User: The target is an ABM domain-containing protein from bacteria: MILITGHVILTPEHRERMIALGAGHSARSRGEAGCLGHRCHLDVEQPDHLVFVEEWADIAAVRTHFAVPASAAFVAEMRVLSPQPPVIRIYAAEDITAKLMG

The starting nanobody, numbered sequentially, is: QVQLVESGGGLVQPGGSLRLSCAASGFTFSIYIMAWFRQAPGKEREGVSWLSPDGGSTTYVDSVKDRFTISRHNANNTVYLQMNMLKPEDTAIYYCAAFVFRFDSFYSLFEEYWGQGTQVTVSS

The two are predicted to dock like this:
Amino acid sequence: MILITGHVILTPEHRERMIALGAGHSARSRGEAGCLGHRCHLDVEQPDHLVFVEEWADIAAVRTHFAVPASAAFVAEMRVLSPQPPVIRIYAAEDITAKLMG
Amino acid sequence: QVQLVESGGGLVQPGGSLRLSCAASGFTFSIYIMAWFRQAPGKEREGVSWLSPDGGSTTYVDSVKDRFTISRHNANNTVYLQMNMLKPEDTAIYYCAAFVFRFDSFYSLFEEYWGQGTQVTVSS
């Protein structure tokens, strides 16, 4: 399983537009093969951070996701609307909840 | 040296057509998502159309759907925008752009290149 975390910096001028684009991006992404979860969030302690948490079945699903024109369009729009590039981190991950529950 | 060079802009009457071209060099064209953006006077630059590296998938902003067609010819490193049924609100500088996500880059996952733009004016 692949975990992706990331964020974009919301500008005051474009805040509502950026949030709407983020919500649309997550909704479109949840329809992709291998997407196990994709949602964006407002960071209550850093109110200019729109945070994404994504779960993907494997690396192939992630590579496909980044090649989708709508995904690239979202990232390109964010770079136009924000002074900072999006931050993205990608992890190979395992859910060990069952292993730790006694 | 990366270059994106747009051509085909000009003055056209409402209802007319133009075909924009963008010649690319200095990078591996076939792995990049190609796109057209535009900027009207006094407005922010906005995305118009995006095309997958293999040419099989497209996205368009709603205002140009069914009027504009993006295409690419990977053998000659060129991307096109066919613009039909042009309206005065399509008047803008049109920019060619190239994007790719790089998973092997520790400091940047997203590479982008931009052309210098070509003017499209729709006026009677």

Expert: All structures and changes in binding described here are predictions, not measurements.

User: What does S57D/F103S do to the nanobody?

Expert: It underperforms the starting design in silico. It adds a charge to CDR2 and removes an aromatic ring from CDR3, but neither design can be placed reliably on the target, so contacts offer no explanation.

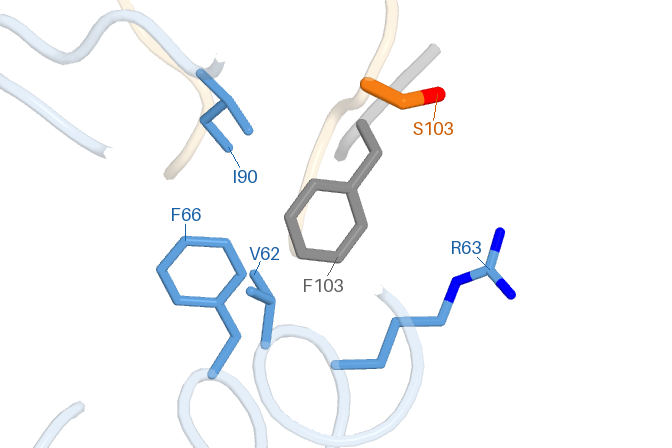
F103S (old side chain gray, new orange) with target Val62, Arg63, Phe66 and Ile90 (blue). Each close-up shows one of several predicted models, with close polar atoms joined by dashes; the text goes by what most predictions agree on, which may be fewer bonds.

User: And F110N/E112R?

Expert: This pair also underperforms in silico. CDR3 loses a ring and has a charge reversed, and the binding mode stays uncertain.

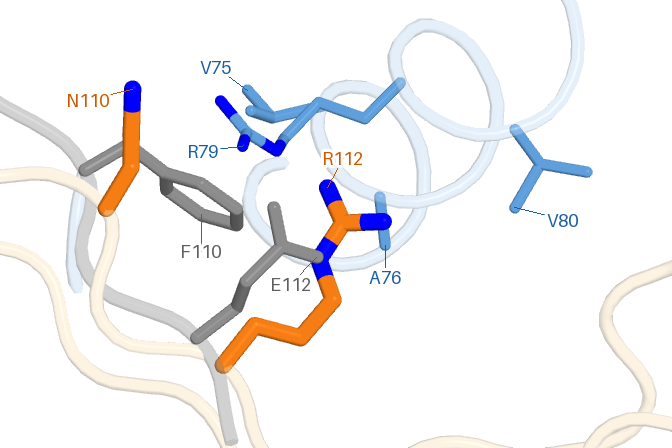
F110N/E112R with target Val75, Ala76, Arg79 and Val80.

User: How about W50Y/F103Y?

Expert: It roughly ties in silico, so the start remains the working design. A defined pose does emerge: Tyr50 in CDR2 rests on target Pro69 and Ala73, while Tyr103 in CDR3 meets target Arg63, Phe66 and Ile90.

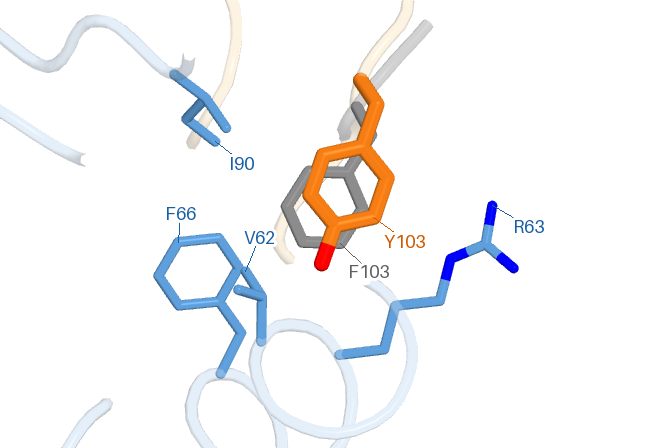
F103Y with target Arg63, Phe66 and Ile90.

User: What about S52E/L109F?

Expert: It underperforms in silico and is dropped. With no reliable pose before or after, the effects of the CDR2 carboxylate and the CDR3 ring cannot be traced.

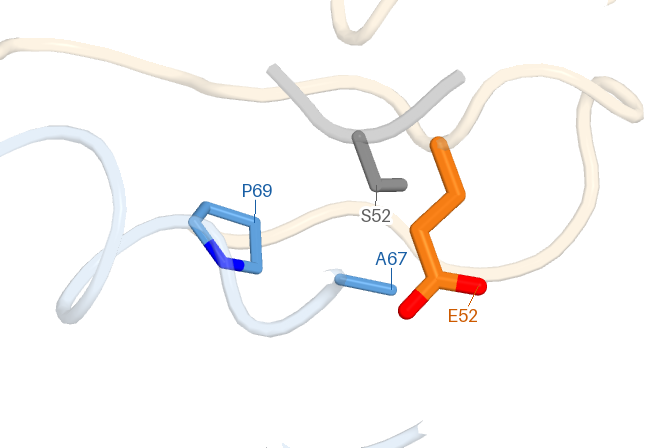
S52E with target Ala67 and Pro69.

User: And W50Y/F110W?

Expert: This outperforms the start in silico and becomes the working design. Binder Tyr50 again lies against target Pro69 and Ala73, and Trp110 in CDR3 covers the target's helical Ala72, Val75, Ala76 and Arg79. A broad indole plausibly suits these small nonpolar residues and the arginine's aliphatic stem, though neither mutation is tested alone.

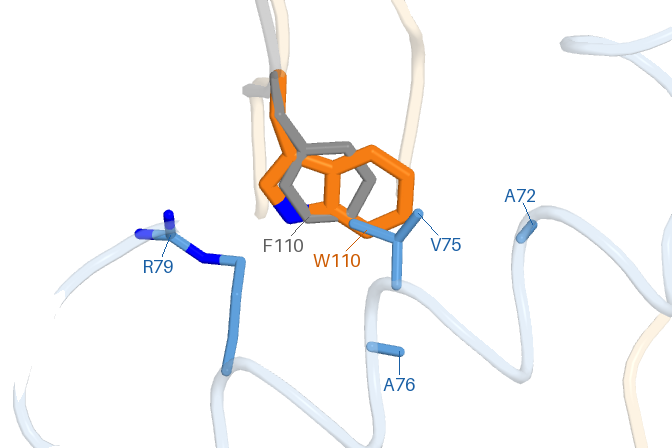
F110W with target Ala72, Val75, Ala76 and Arg79.

User: What happens with I33R/E112S?

Expert: It underperforms badly in silico. In the working design, Ile33 in CDR1 touches target Ala67 and Ala72, and Glu112 in CDR3 forms a salt bridge with target Arg79. The variant has no dependable pose, perhaps from losing the nonpolar fit, the charge pair or both.

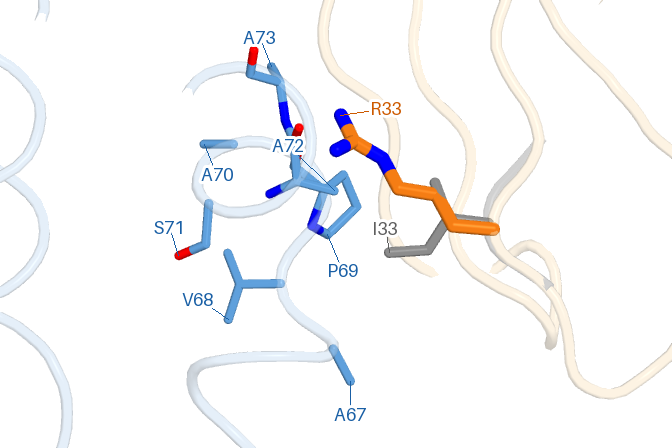
I33R laid onto the earlier pose, with target Ala67 through Ala73.

User: How does Y107D/W110F fare?

Expert: It comes out about level in silico and is not kept. Binder position 107 makes no consistent contact as either residue. Phe110 holds target Val75 and Arg79 but gives up Ala72 and Ala76, and binder Thr59 leaves target Pro69. The smaller ring therefore seems adequate in this setting.

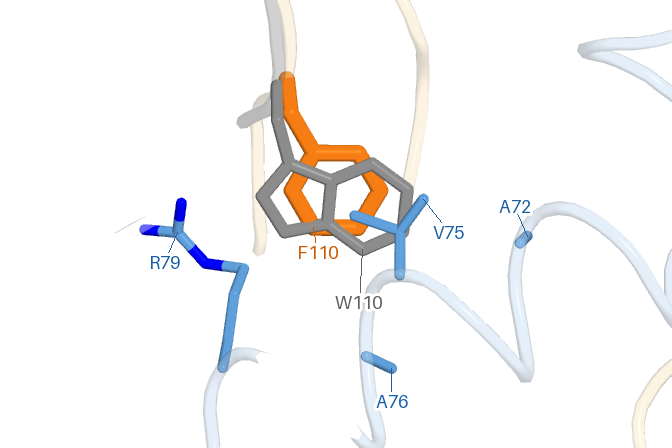
W110F with target Ala72, Val75, Ala76 and Arg79.

User: And I33T/E112Y?

Expert: In silico it underperforms by a wide margin, and its placement becomes uncertain. Threonine offers less nonpolar surface to target Ala67 and Ala72, and tyrosine cannot form the salt bridge to target Arg79. Either could be responsible.

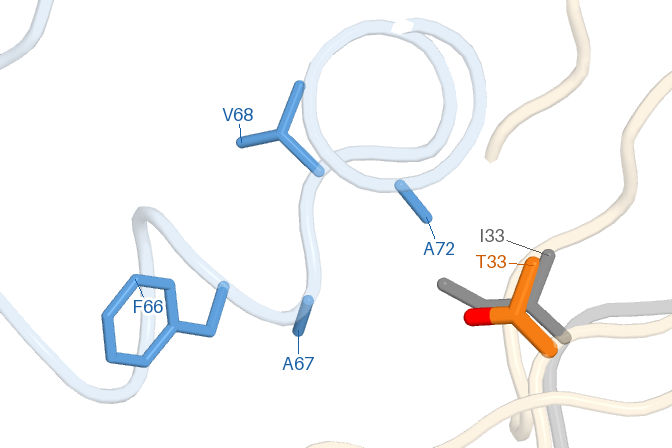
I33T with target Phe66, Ala67, Val68 and Ala72.

User: What does S57D/T58Y do?

Expert: It greatly outperforms the working design in silico and replaces it, carrying W50Y/F110W along. In CDR2, Ser57 lay on target Pro69, whereas Asp57 meets target Ala73. Thr58 only grazed that proline, and Tyr58 has no lasting contact.

These local changes hardly explain the gain, but the whole nanobody shifts. Its Ile33 moves from target Ala67 and Ala72 to Ala76, its framework Phe37 moves from target Ala76 to Arg79, and its Glu46 approaches the like-charged target Glu13. The benefit may come from this new seating, and cannot be assigned to either mutation alone.

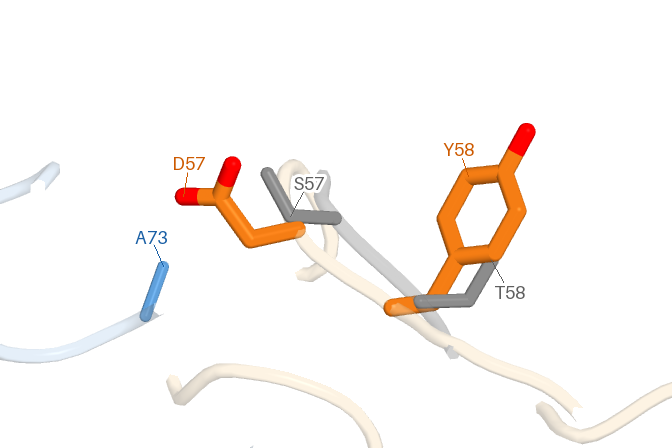
S57D/T58Y with target Ala73, the old binder laid onto the new pose.

User: What about Y50W/W110V?

Expert: It underperforms heavily in silico, with no trustworthy pose. Binder Tyr50 had hydrogen-bonded to the backbone of target Ala73 and nestled against Ala76, Glu77 and Val80, while Trp110 spanned target Val75, Arg79 and Pro86. Tryptophan lacks tyrosine's hydroxyl, and valine is probably too short to replace an indole.

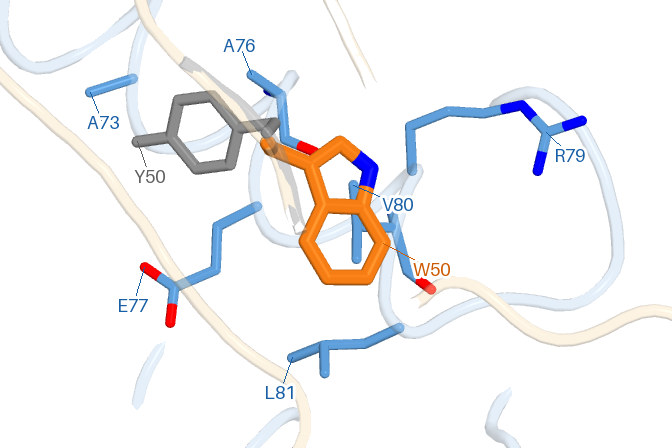
Y50W laid onto the earlier pose, with target Ala73, Ala76, Glu77 and Val80.

User: And Y50W/D57N?

Expert: This too falls far behind, underperforming in silico. Binder Trp50 touches target Ala73 without the hydrogen bond, and Asn57 leaves that alanine and merely brushes target Pro69. Target Arg17 also loses its hydrogen bonds to binder Thr59 and the Tyr60 backbone, and its salt bridge to binder Asp62.

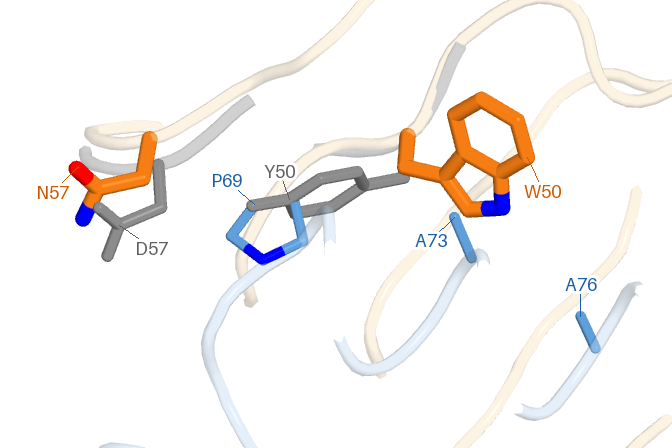
Y50W/D57N with target Pro69, Ala73 and Ala76, the old binder laid onto the new pose.

User: How does Y50W/D57T compare?

Expert: It strongly underperforms the working design in silico. The pose shifts, leaving binder Trp50 on target Val80 and Thr57 without a steady partner. Binder Phe37 parts from target Arg79, and Thr59 loses its bond to target Arg17. These rounds suggest that the working pose depends on Tyr50, although a second mutation always accompanies its loss.

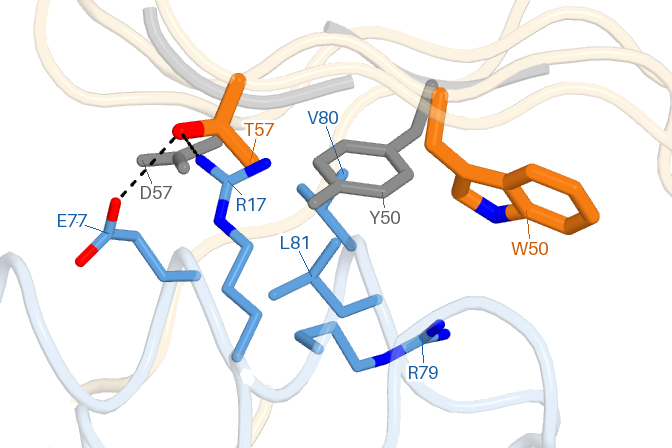
Y50W/D57T with target Arg17, Glu77, Arg79 and Val80, the old binder laid onto the new pose.

User: What comes of F99H/E112V?

Expert: The variant underperforms sharply in silico and cannot be placed with confidence. Phe99 and Glu112 in CDR3 both leaned on target Arg79, with the glutamate also reaching target Pro85. A smaller, more polar ring and a missing negative charge probably leave the arginine poorly held.

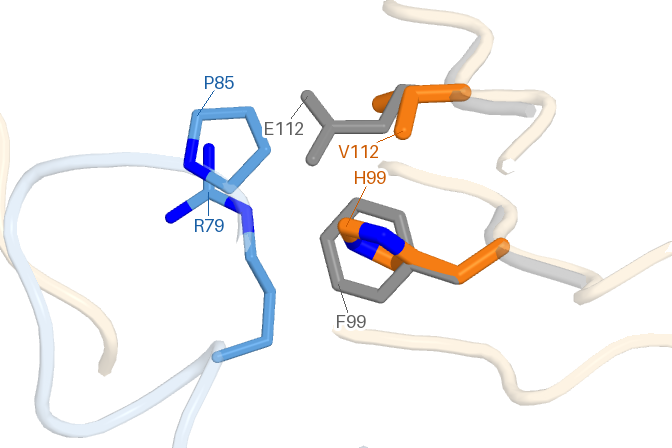
F99H/E112V laid onto the earlier pose, with target Arg79 and Pro85.

User: And F103Y/E112A?

Expert: It underperforms severely in silico, again without a clear pose. Binder Phe103 had sat against target Val62, Arg63 and Phe66. Tyrosine fitted that area in an earlier round, so losing the salt bridge to target Arg79 is the likelier cause, though the background differs.

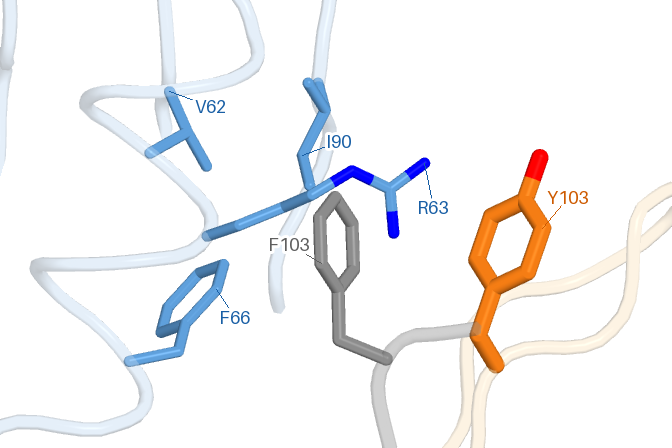
F103Y laid onto the earlier pose, with target Val62, Arg63 and Phe66.

User: What about T59D/E112Q?

Expert: In silico this greatly underperforms, and the pose is unresolved. Thr59 in CDR2 had hydrogen-bonded to target Arg17 and Glu77 and touched Val80. Aspartate may repel that glutamate, while glutamine at binder position 112 keeps the shape but not the charge that pairs with target Arg79.

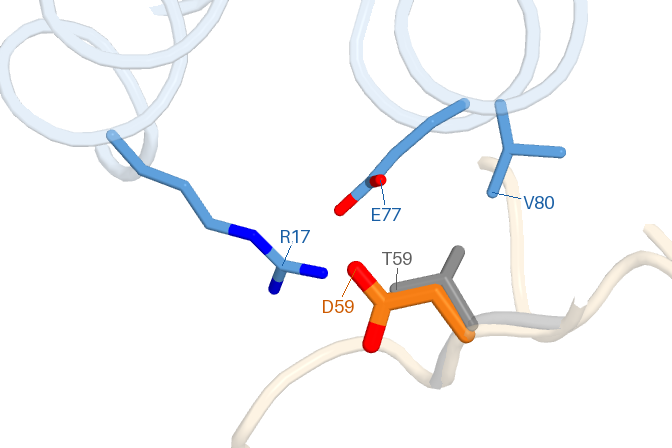
T59D laid onto the earlier pose, with target Arg17, Glu77 and Val80.

User: How does I33P/W110M do?

Expert: It underperforms by a large margin in silico. Binder Pro33 still touches target Ala76, but Met110 retains only target Val75, losing Arg79 and Pro86. Binder Tyr50 trades its hydrogen bond to target Ala73 for simple packing, and Asp57 leaves that alanine. New contacts from binder Phe99 to target Ala76 and Phe101 to target Val75 apparently do not compensate.

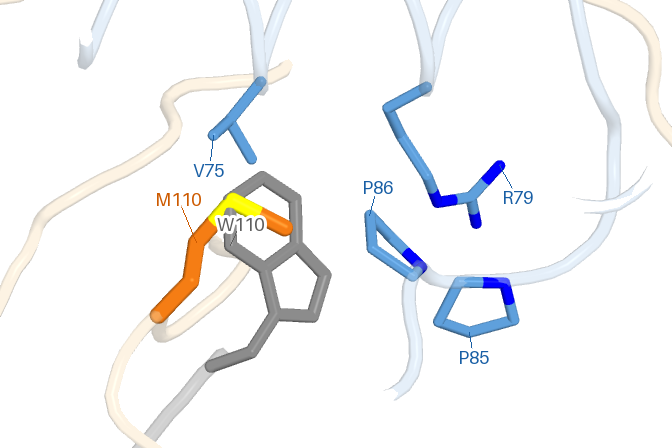
W110M with target Val75, Arg79, Pro85 and Pro86.

User: And T59D/D104Y?

Expert: It underperforms steeply in silico. Binder Asp59 gains a salt bridge with target Arg17 but sits beside the negative Glu77, which threonine had hydrogen-bonded. The binder's Tyr60 backbone loses target Arg17, and Val61 loses target His14. In CDR3, Asp104 only skimmed target Arg63 and Tyr104 makes no stable contact, so repulsion at position 59 seems the better explanation.

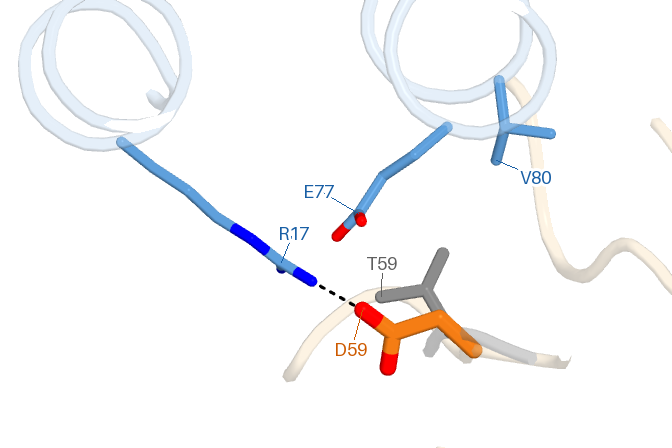
T59D with target Arg17, Glu77 and Val80.

User: Which design is best overall?

Expert: The one carrying W50Y/S57D/T58Y/F110W, which far outperforms the start in silico and has a confidently predicted interface: QVQLVESGGGLVQPGGSLRLSCAASGFTFSIYIMAWFRQAPGKEREGVSYLSPDGGDYTYVDSVKDRFTISRHNANNTVYLQMNMLKPEDTAIYYCAAFVFRFDSFYSLWEEYWGQGTQVTVSS

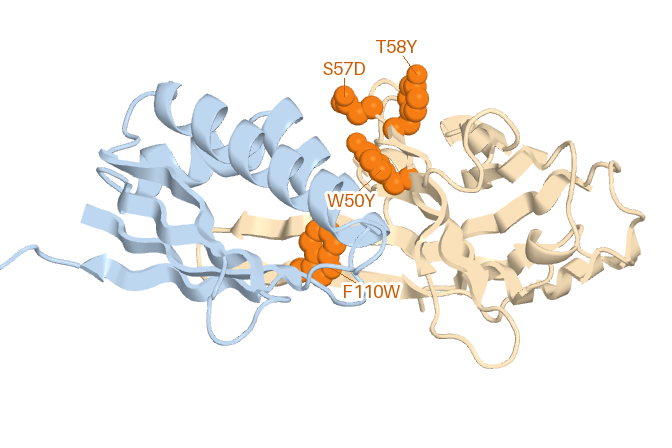
The final complex, target pale blue and binder pale orange, with side chains that differ from the start as orange spheres.

User: What does this target want from a binder?

Expert: The predictions favor aromatic cover over the target helix from Ala73 to Val80, secured by polar contacts to two arginines. Mutations come in pairs, so individual preferences are inferred.

Around target Arg79, they favor a negative Glu112 and the rings of binder Phe37, Phe99 and Trp110, although phenylalanine at 110 appears adequate in the earlier pose. Along the helix, binder Tyr50 bonds to the target Ala73 backbone, Asp57 touches the same residue, and nonpolar Ile33 meets target Ala76. Asp57 and Tyr58 are favored as a pair.

Binder Thr59 supplies a neutral hydroxyl between target Arg17 and Glu77, while the binder's Tyr60 backbone and Asp62 also hold that arginine. Binder Phe101 and Phe103 extend the aromatic cover around target Phe66.

The predictions disfavor variants that remove the negative charge at binder position 112, add one at 59, return tryptophan to 50, put a nonaromatic residue at 110, or replace Ile33 with a polar residue or proline.